# A helical minibinder against archaemetzincin

The binder covers a mostly helical patch of archaemetzincin from the TACK group of archaea, where aromatic and aliphatic side chains lie among lysines, arginines and aspartates. The binder has 94 residues and faces this surface with its second and third helices. All structures and effects described here come from computation, not from experiment.

Target sequence: MVVRLVPFGFIYYWILEYLSENLPKAYGVEVIINRSSLTVPKFVYDSFSSQIMSEKFLDYLRVVDNWPRNEKILAIVDGDAYARGTNFVFGQAEVGGRFGAVFIARLNPSFYGGSENDGLFLLRILKEASHELGHMLGLGHCDNARCVMSFSNSIWEVDKKGWMPCDKCRRSISLDSQA

Starting binder: SKMLSKIVKGILAGMNLKEAEDFEYITFLMLVATQDRLDEVEKKLAESGDPNNKELKKEIKELEEILDKLRIIFANAQQSIEELEEEEKRKNGN

Computed backbone of the complex, before any changes:
Amino acid sequence: MVVRLVPFGFIYYWILEYLSENLPKAYGVEVIINRSSLTVPKFVYDSFSSQIMSEKFLDYLRVVDNWPRNEKILAIVDGDAYARGTNFVFGQAEVGGRFGAVFIARLNPSFYGGSENDGLFLLRILKEASHELGHMLGLGHCDNARCVMSFSNSIWEVDKKGWMPCDKCRRSISLDSQA
Amino acid sequence: SKMLSKIVKGILAGMNLKEAEDFEYITFLMLVATQDRLDEVEKKLAESGDPNNKELKKEIKELEEILDKLRIIFANAQQSIEELEEEEKRKNGN
Repeated sequence: MVVRLVPFGFIYYWILEYLSENLPKAYGVEVIINRSSLTVPKFVYDSFSSQIMSEKFLDYLRVVDNWPRNEKILAIVDGDAYARGTNFVFGQAEVGGRFGAVFIARLNPSFYGGSENDGLFLLRILKEASHELGHMLGLGHCDNARCVMSFSNSIWEVDKKGWMPCDKCRRSISLDSQA
Repeated sequence: SKMLSKIVKGILAGMNLKEAEDFEYITFLMLVATQDRLDEVEKKLAESGDPNNKELKKEIKELEEILDKLRIIFANAQQSIEELEEEEKRKNGN
């Protein structure tokens, strides 16, 4: 199983390296970084809120390139987003789907008026990327608050959970290492 | 493909920013609709119990060819928008 990280907008390469080094530890997948950074088109933004509409972004991700059929495509997006019926989301993916996204703006400690903190920023991005990848590998939400698959409505909940799926979640994954 | 790209660039050259943005969005909708149909037909093939169904395989190939063409059109629209936005910045900056 190969996961392709696709940066949209300005994403420091060391963020992508951090994800590529750690996500395999959680799920036993190969992670590759897309050679190109892509741009979020104006039509996926809600002009009223200036947020990315997450579902429309995922439709764009699905069609913007001819992605290899056997890859999971995880976008790392320099922006703030909402999903239908929410004020914001940190990410979105369908359970068992090929496509997911992490929207990093609200994961940045400085978004909340705090000091810059690259270590906390990286850890939060890793948690959200691991959560969305877990969905893409077939996981639903988990009742264990320390599992990465626990649902998070706030940055506080993200900070409380780990970045790894718990043993129960790992056992439920149908990993197709035989491509 | 080179010829299609050249034709599309000619069409886009006559468009202002708003027209190019409308063209981009319409092309995006066509891409999504075609991808949805392809996903549906691929699901039909998987569920048919006959992975060599010639009719479904033919439809998949046709849809893939349409998607390839639409991606060329879409990429050219995006590039035209970038160029038009840069022109507006130069006229309004300095």

On the target, Phe43, Tyr60 and Val63 supply the nonpolar surface, with Lys42, Lys56, Asp59 and Arg62 around them. An adjoining loop carries Asp65, Asn66 and Arg69. Each step edits the working design, meaning the best binder so far.

## The center of helix 2 and its surroundings

The first step puts methionine in place of Phe28, tyrosine in place of Asp39 and glutamine in place of Asp68. Phe28 nestles among the target's Phe43, Lys56, Asp59, Tyr60 and Val63. Asp39 forms a salt bridge with target Arg62, and Asp68, on helix 3, grazes target Asn66. The triple change is predicted to hurt binding badly and is dropped. No reliable bound arrangement emerges. Losing both a central ring and a charge pair could explain this, but their effects cannot be separated.

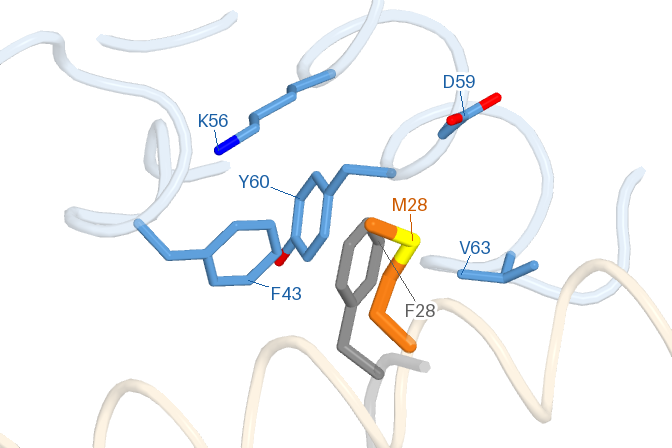
Methionine (orange) in place of Phe28 (gray), with target Phe43, Lys56, Asp59, Tyr60 and Val63 in blue. The close-ups each come from a single predicted structure, whose polar contacts are dashed; the text follows the consensus of the predictions, so the two can differ.

Next comes aspartate in place of Phe28, alone at that same central site. The mutant's predicted binding is greatly diminished, and phenylalanine stays. Again the binder cannot be placed with confidence. A short carboxylate probably leaves the nonpolar surface uncovered while bringing negative charge near target Asp59.

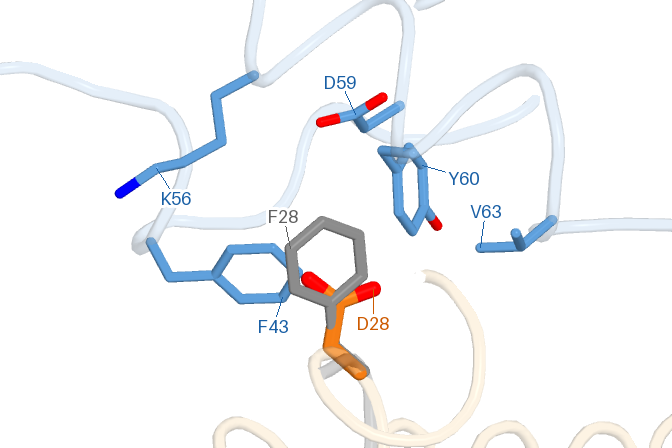
Aspartate in place of Phe28, overlaid on the earlier design's pose, with target Phe43, Lys56, Asp59, Tyr60 and Val63.

The third step combines tryptophan in place of Tyr25, serine in place of Leu31 and aspartate in place of Glu85. Tyr25 rests on target Phe43 and hydrogen-bonds to target Lys56, Leu31 touches target Val63, and Glu85 pairs with target Lys42. For this variant, the computed affinity holds steady, and the working design is unchanged. Tryptophan lies against both of tyrosine's partners without the hydrogen bond, while serine and aspartate keep their predecessors' contacts. Elsewhere, binder Gln78 gains packing against target Tyr60, but target Val63 loses its contact with binder Val32 and its backbone hydrogen bond with binder Arg71. Gains and losses may cancel.

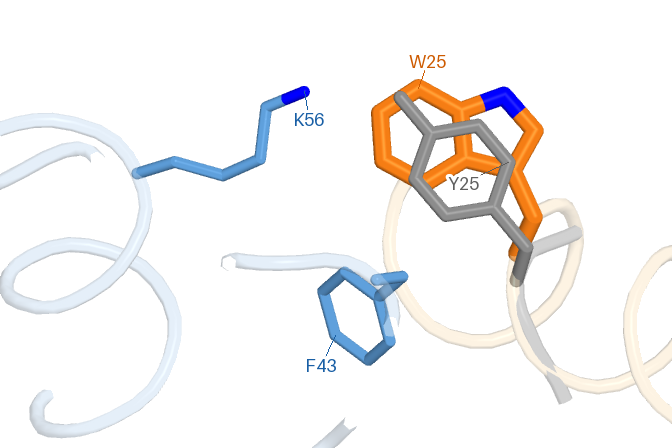
Tryptophan in place of Tyr25, beside target Phe43 and Lys56.

The following step has histidine in place of Phe28, methionine in place of Leu31 and leucine in place of Val32. All three old residues touch target Val63; Val32 also meets target Asp59, and Phe28 spans the central site. Think of the combination as neutral for predicted binding; it is not kept. Histidine reaches only target Phe43 and Tyr60, the other two keep their partners, and binder Tyr25 loses its hydrogen bond to target Lys56. A flat ring may preserve enough of phenylalanine's role, though the accompanying edits could mask a cost.

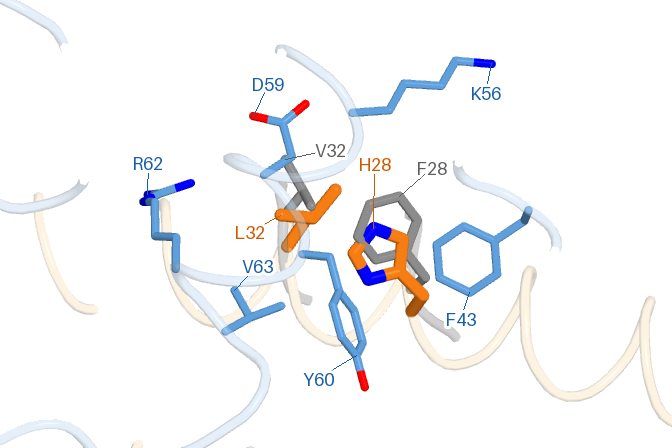
Histidine in place of Phe28 and leucine in place of Val32, with target Phe43, Lys56, Asp59, Tyr60, Arg62 and Val63.

## Around target Arg62 and Val63

Glutamate in place of Asp36 lengthens a helix 2 side chain that forms a salt bridge with target Arg62. The change hurts modelled binding and is discarded. Glutamate finds no lasting contact with the target. Since the charge is the same, the bridge seems to depend on aspartate's shorter reach.

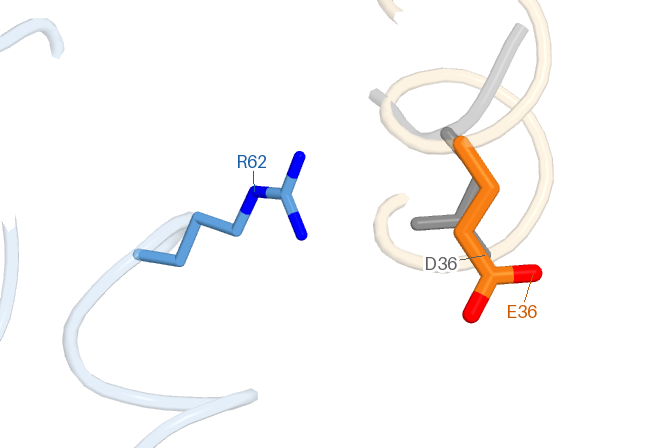
Glutamate in place of Asp36, with target Arg62.

Isoleucine in place of Val32 adds a carbon where the binder meets target Asp59 and Val63. The mutant's predicted binding is preserved, and valine remains in the working design. Isoleucine touches the same pair, while binder Tyr25 again loses its hydrogen bond to target Lys56. Extra bulk here appears tolerable but brings no clear benefit.

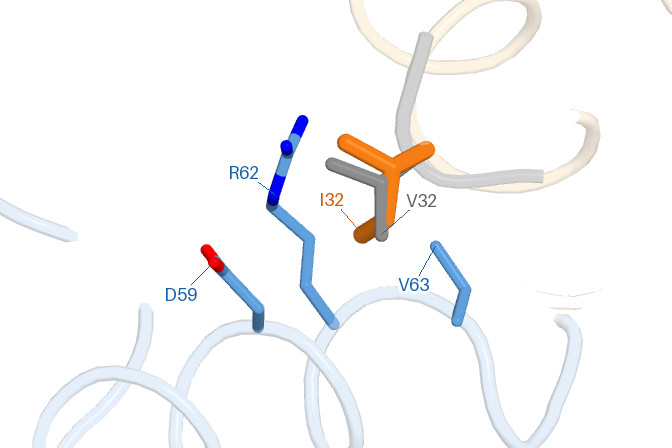
Isoleucine in place of Val32, near target Asp59, Arg62 and Val63.

Methionine in place of Leu31 now comes alone, where leucine leans on target Val63. For this variant, the predicted affinity improves, and Met31 enters the working design. Its partner is still Val63, so the contacts alone do not explain the gain. The flexible, unbranched chain may simply fit the valine better.

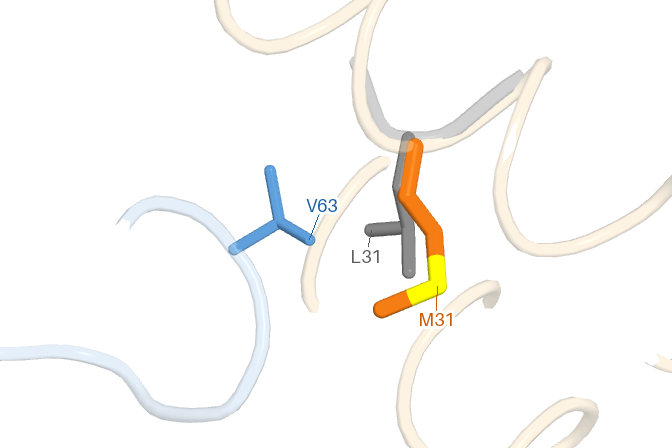
Methionine in place of Leu31, against target Val63.

The next step brings methionine in place of Gln35, alanine in place of Glu40 and leucine in place of Phe74. In the working design, Gln35 touches target Val63, Glu40 has no stable partner on the target, and Phe74, on helix 3, lies against target Phe43 and Tyr60. Think of this set as an upgrade to predicted binding; all three edits carry forward. Met35 covers both Arg62 and Val63 of the target, Ala40 stays out of contact, and Leu74 only brushes target Tyr60. Methionine plausibly suits the valine and the hydrocarbon stem of the arginine, but no single edit can take the credit.

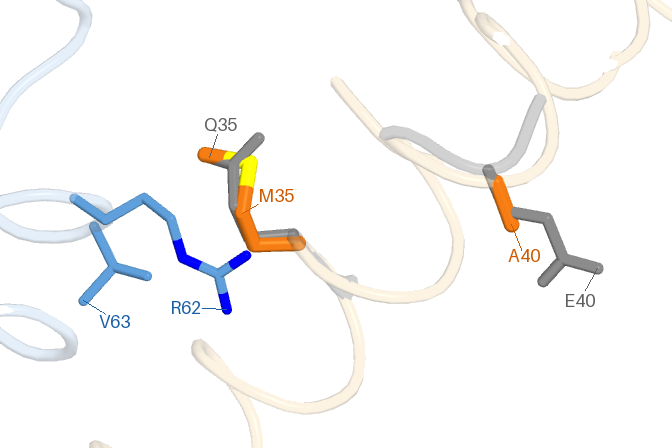
Methionine in place of Gln35 and alanine in place of Glu40, with target Arg62 and Val63.

## Along helix 3

Glutamine in place of Arg71 alters a residue that hydrogen-bonds to the backbone of target Val63 and Asp65 and lies along target Asp65 and Asn66. The change is predicted to hurt binding, so arginine stays. Glutamine keeps both backbone bonds and the packing on Asp65, and trades packing on Asn66 for a hydrogen bond. Binder Asp68 also gains a hydrogen bond to that asparagine. The added bonds make the decline hard to read from contacts; arginine's length or its positive charge near Asp65 may matter more.

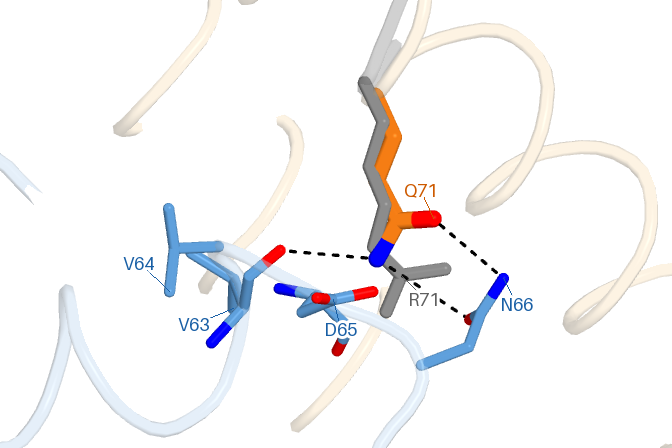
Glutamine in place of Arg71, with target Val63, Val64, Asp65 and Asn66.

Leucine in place of Glu85 removes an acid that by now only skims target Lys42. The mutant's computed binding is preserved, and the edit is not adopted. Leucine makes no persistent contact, suggesting that this position contributes little.

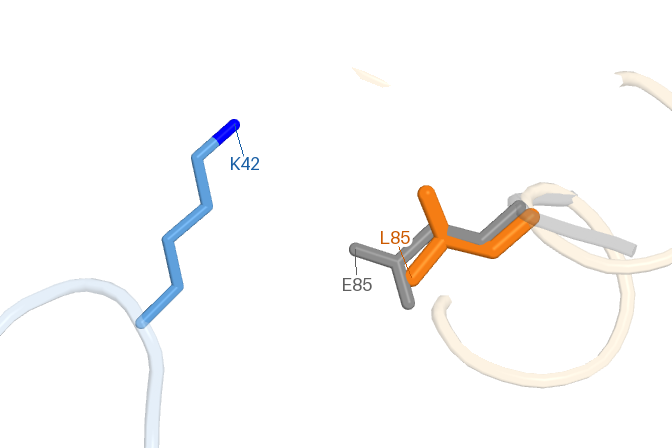
Leucine in place of Glu85, with target Lys42.

## The flanks at target Lys42, Phe43 and Arg69

This step sets aspartate in place of Glu24, phenylalanine in place of Glu42 and methionine in place of Glu64. Glu24 rests against target Phe43, while binder Glu42 and Glu64 both form salt bridges with target Arg69 in the working design. For this variant, the expected affinity declines sharply, and the edits are dropped. The modelled complex is too uncertain to show new contacts. Removing both acidic partners of Arg69 is a plausible cause, though shortening residue 24 may contribute.

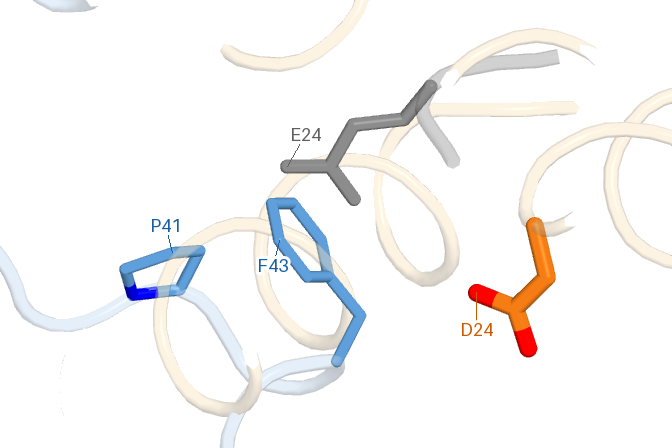
Aspartate in place of Glu24, superimposed on the earlier design's pose, with target Pro41 and Phe43.

Another combination places tyrosine in place of Glu24, aspartate in place of Glu42 and phenylalanine in place of Leu74. The outgoing residues respectively touch target Phe43, pair with target Arg69 and graze target Tyr60. Think of it as a large downgrade to predicted binding; the working design stands. Locally, little looks amiss: Tyr24 meets Phe43, Asp42 keeps the bridge, and Phe74 sits against Tyr60. However, binder Glu21 loses its salt bridge to target Lys42, and binder Gln78 its hydrogen bond to target Tyr60. The added rings or the shorter acid may shift how the binder sits.

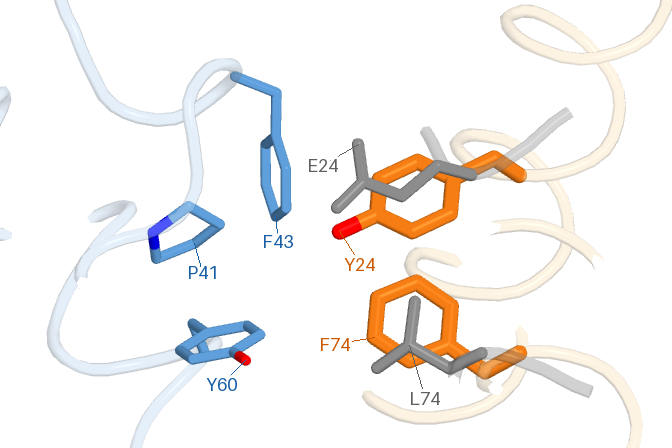
Tyrosine in place of Glu24 and phenylalanine in place of Leu74, with target Pro41, Phe43 and Tyr60.

On helix 2, the next edits are histidine in place of Glu21, phenylalanine in place of Met35 and histidine in place of Leu38. Glu21 pairs with target Lys42, Met35 covers target Arg62 and Val63, and Leu38 just reaches target Arg69. The combined change hurts computed binding and is set aside. His21 touches the lysine without a salt bridge, Phe35 keeps methionine's partners, and His38 has no steady contact. Binder Val32 also parts from target Asp59, and binder Asp39 loses its bridge to target Arg62. The two lost charge pairs may account for the decline.

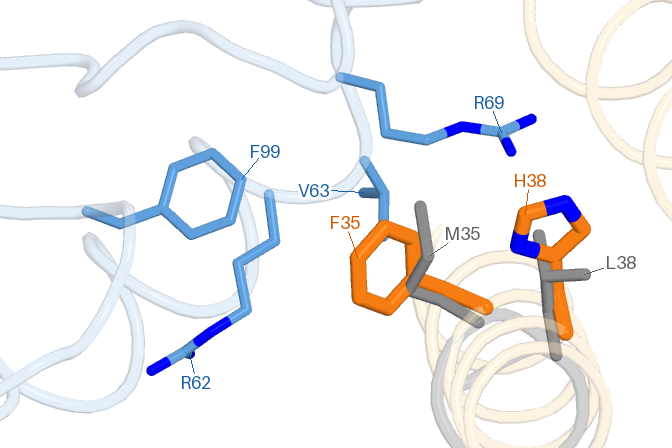
Phenylalanine in place of Met35 and histidine in place of Leu38, with target Arg62, Val63, Arg69 and Phe99.

Aspartate in place of Glu21 shortens the acid paired with target Lys42. The mutant's predicted binding is preserved, and the working design keeps glutamate. The salt bridge survives, perhaps because the flexible lysine can meet either acid.

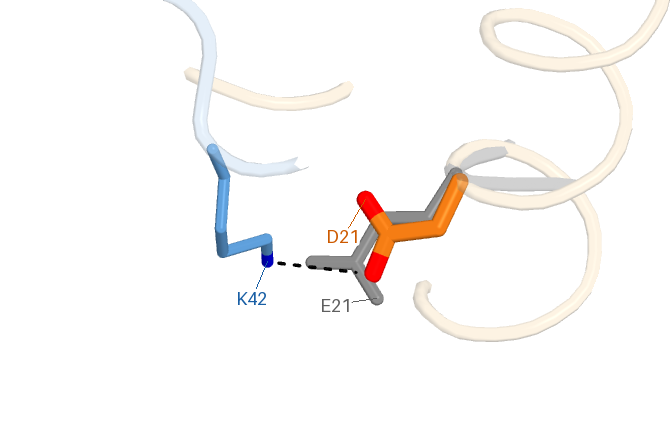
Aspartate in place of Glu21, with target Lys42.

## Outside the contact face

Proline in place of Gly14, on helix 1, comes with histidine in place of Leu63 and aspartate in place of Lys69, on helix 3. None of these binder residues consistently touches the target. For this variant, the modelled affinity holds steady, and the edits are not retained. The new residues also stay clear of the target, which probably explains the lack of effect.

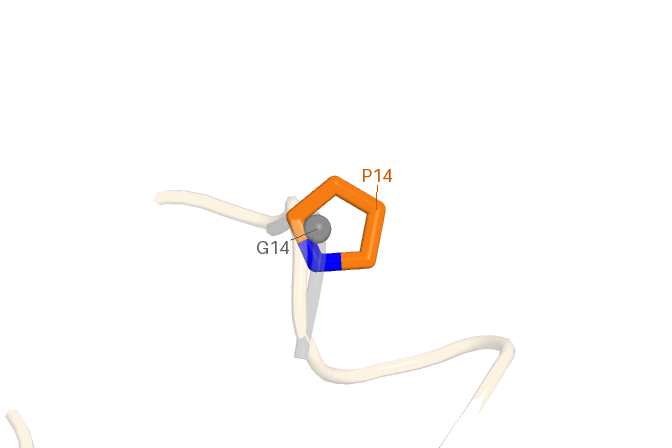
Proline in place of Gly14, with no target residue near enough to be drawn.

## The whole interface

The best design overall carries methionine in place of Leu31 and of Gln35, alanine in place of Glu40 and leucine in place of Phe74. It is predicted to bind better than the starting design, with a confidently modelled interface.

Final binder: SKMLSKIVKGILAGMNLKEAEDFEYITFLMMVATMDRLDAVEKKLAESGDPNNKELKKEIKELEEILDKLRIILANAQQSIEELEEEEKRKNGN

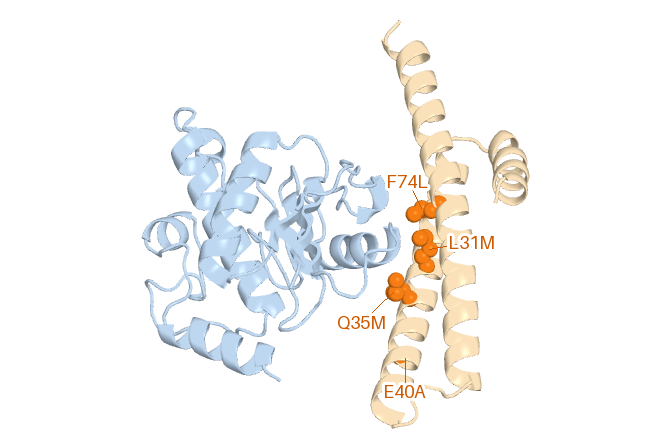
The final complex, with the target pale blue, the binder pale orange and the side chains that differ from the start as orange spheres.

The predictions favor a nonpolar center on binder helix 2. Position 28 suits an aromatic ring against target Phe43 and Tyr60, with phenylalanine reaching more of the site than histidine. Methionine is favored at 31, against target Val63, and belongs to a favorable combination at 35. Position 32 accepts valine or a slightly larger aliphatic residue, and either tyrosine or tryptophan at 25 covers target Phe43.

Around that center, the predictions favor binder acids facing the target's basic residues: either acid at 21 for Lys42, aspartates at 36 and 39 for Arg62, and glutamates at 42 and 64 for Arg69, although 39, 42 and 64 are tested only in combinations. On helix 3, they favor Arg71 against the target loop and retain Gln78's hydrogen bond to target Tyr60.

They argue against aspartate at 28, glutamate at 36 and glutamine at 71, and against combinations that add bulky side chains while breaking the surrounding salt bridges.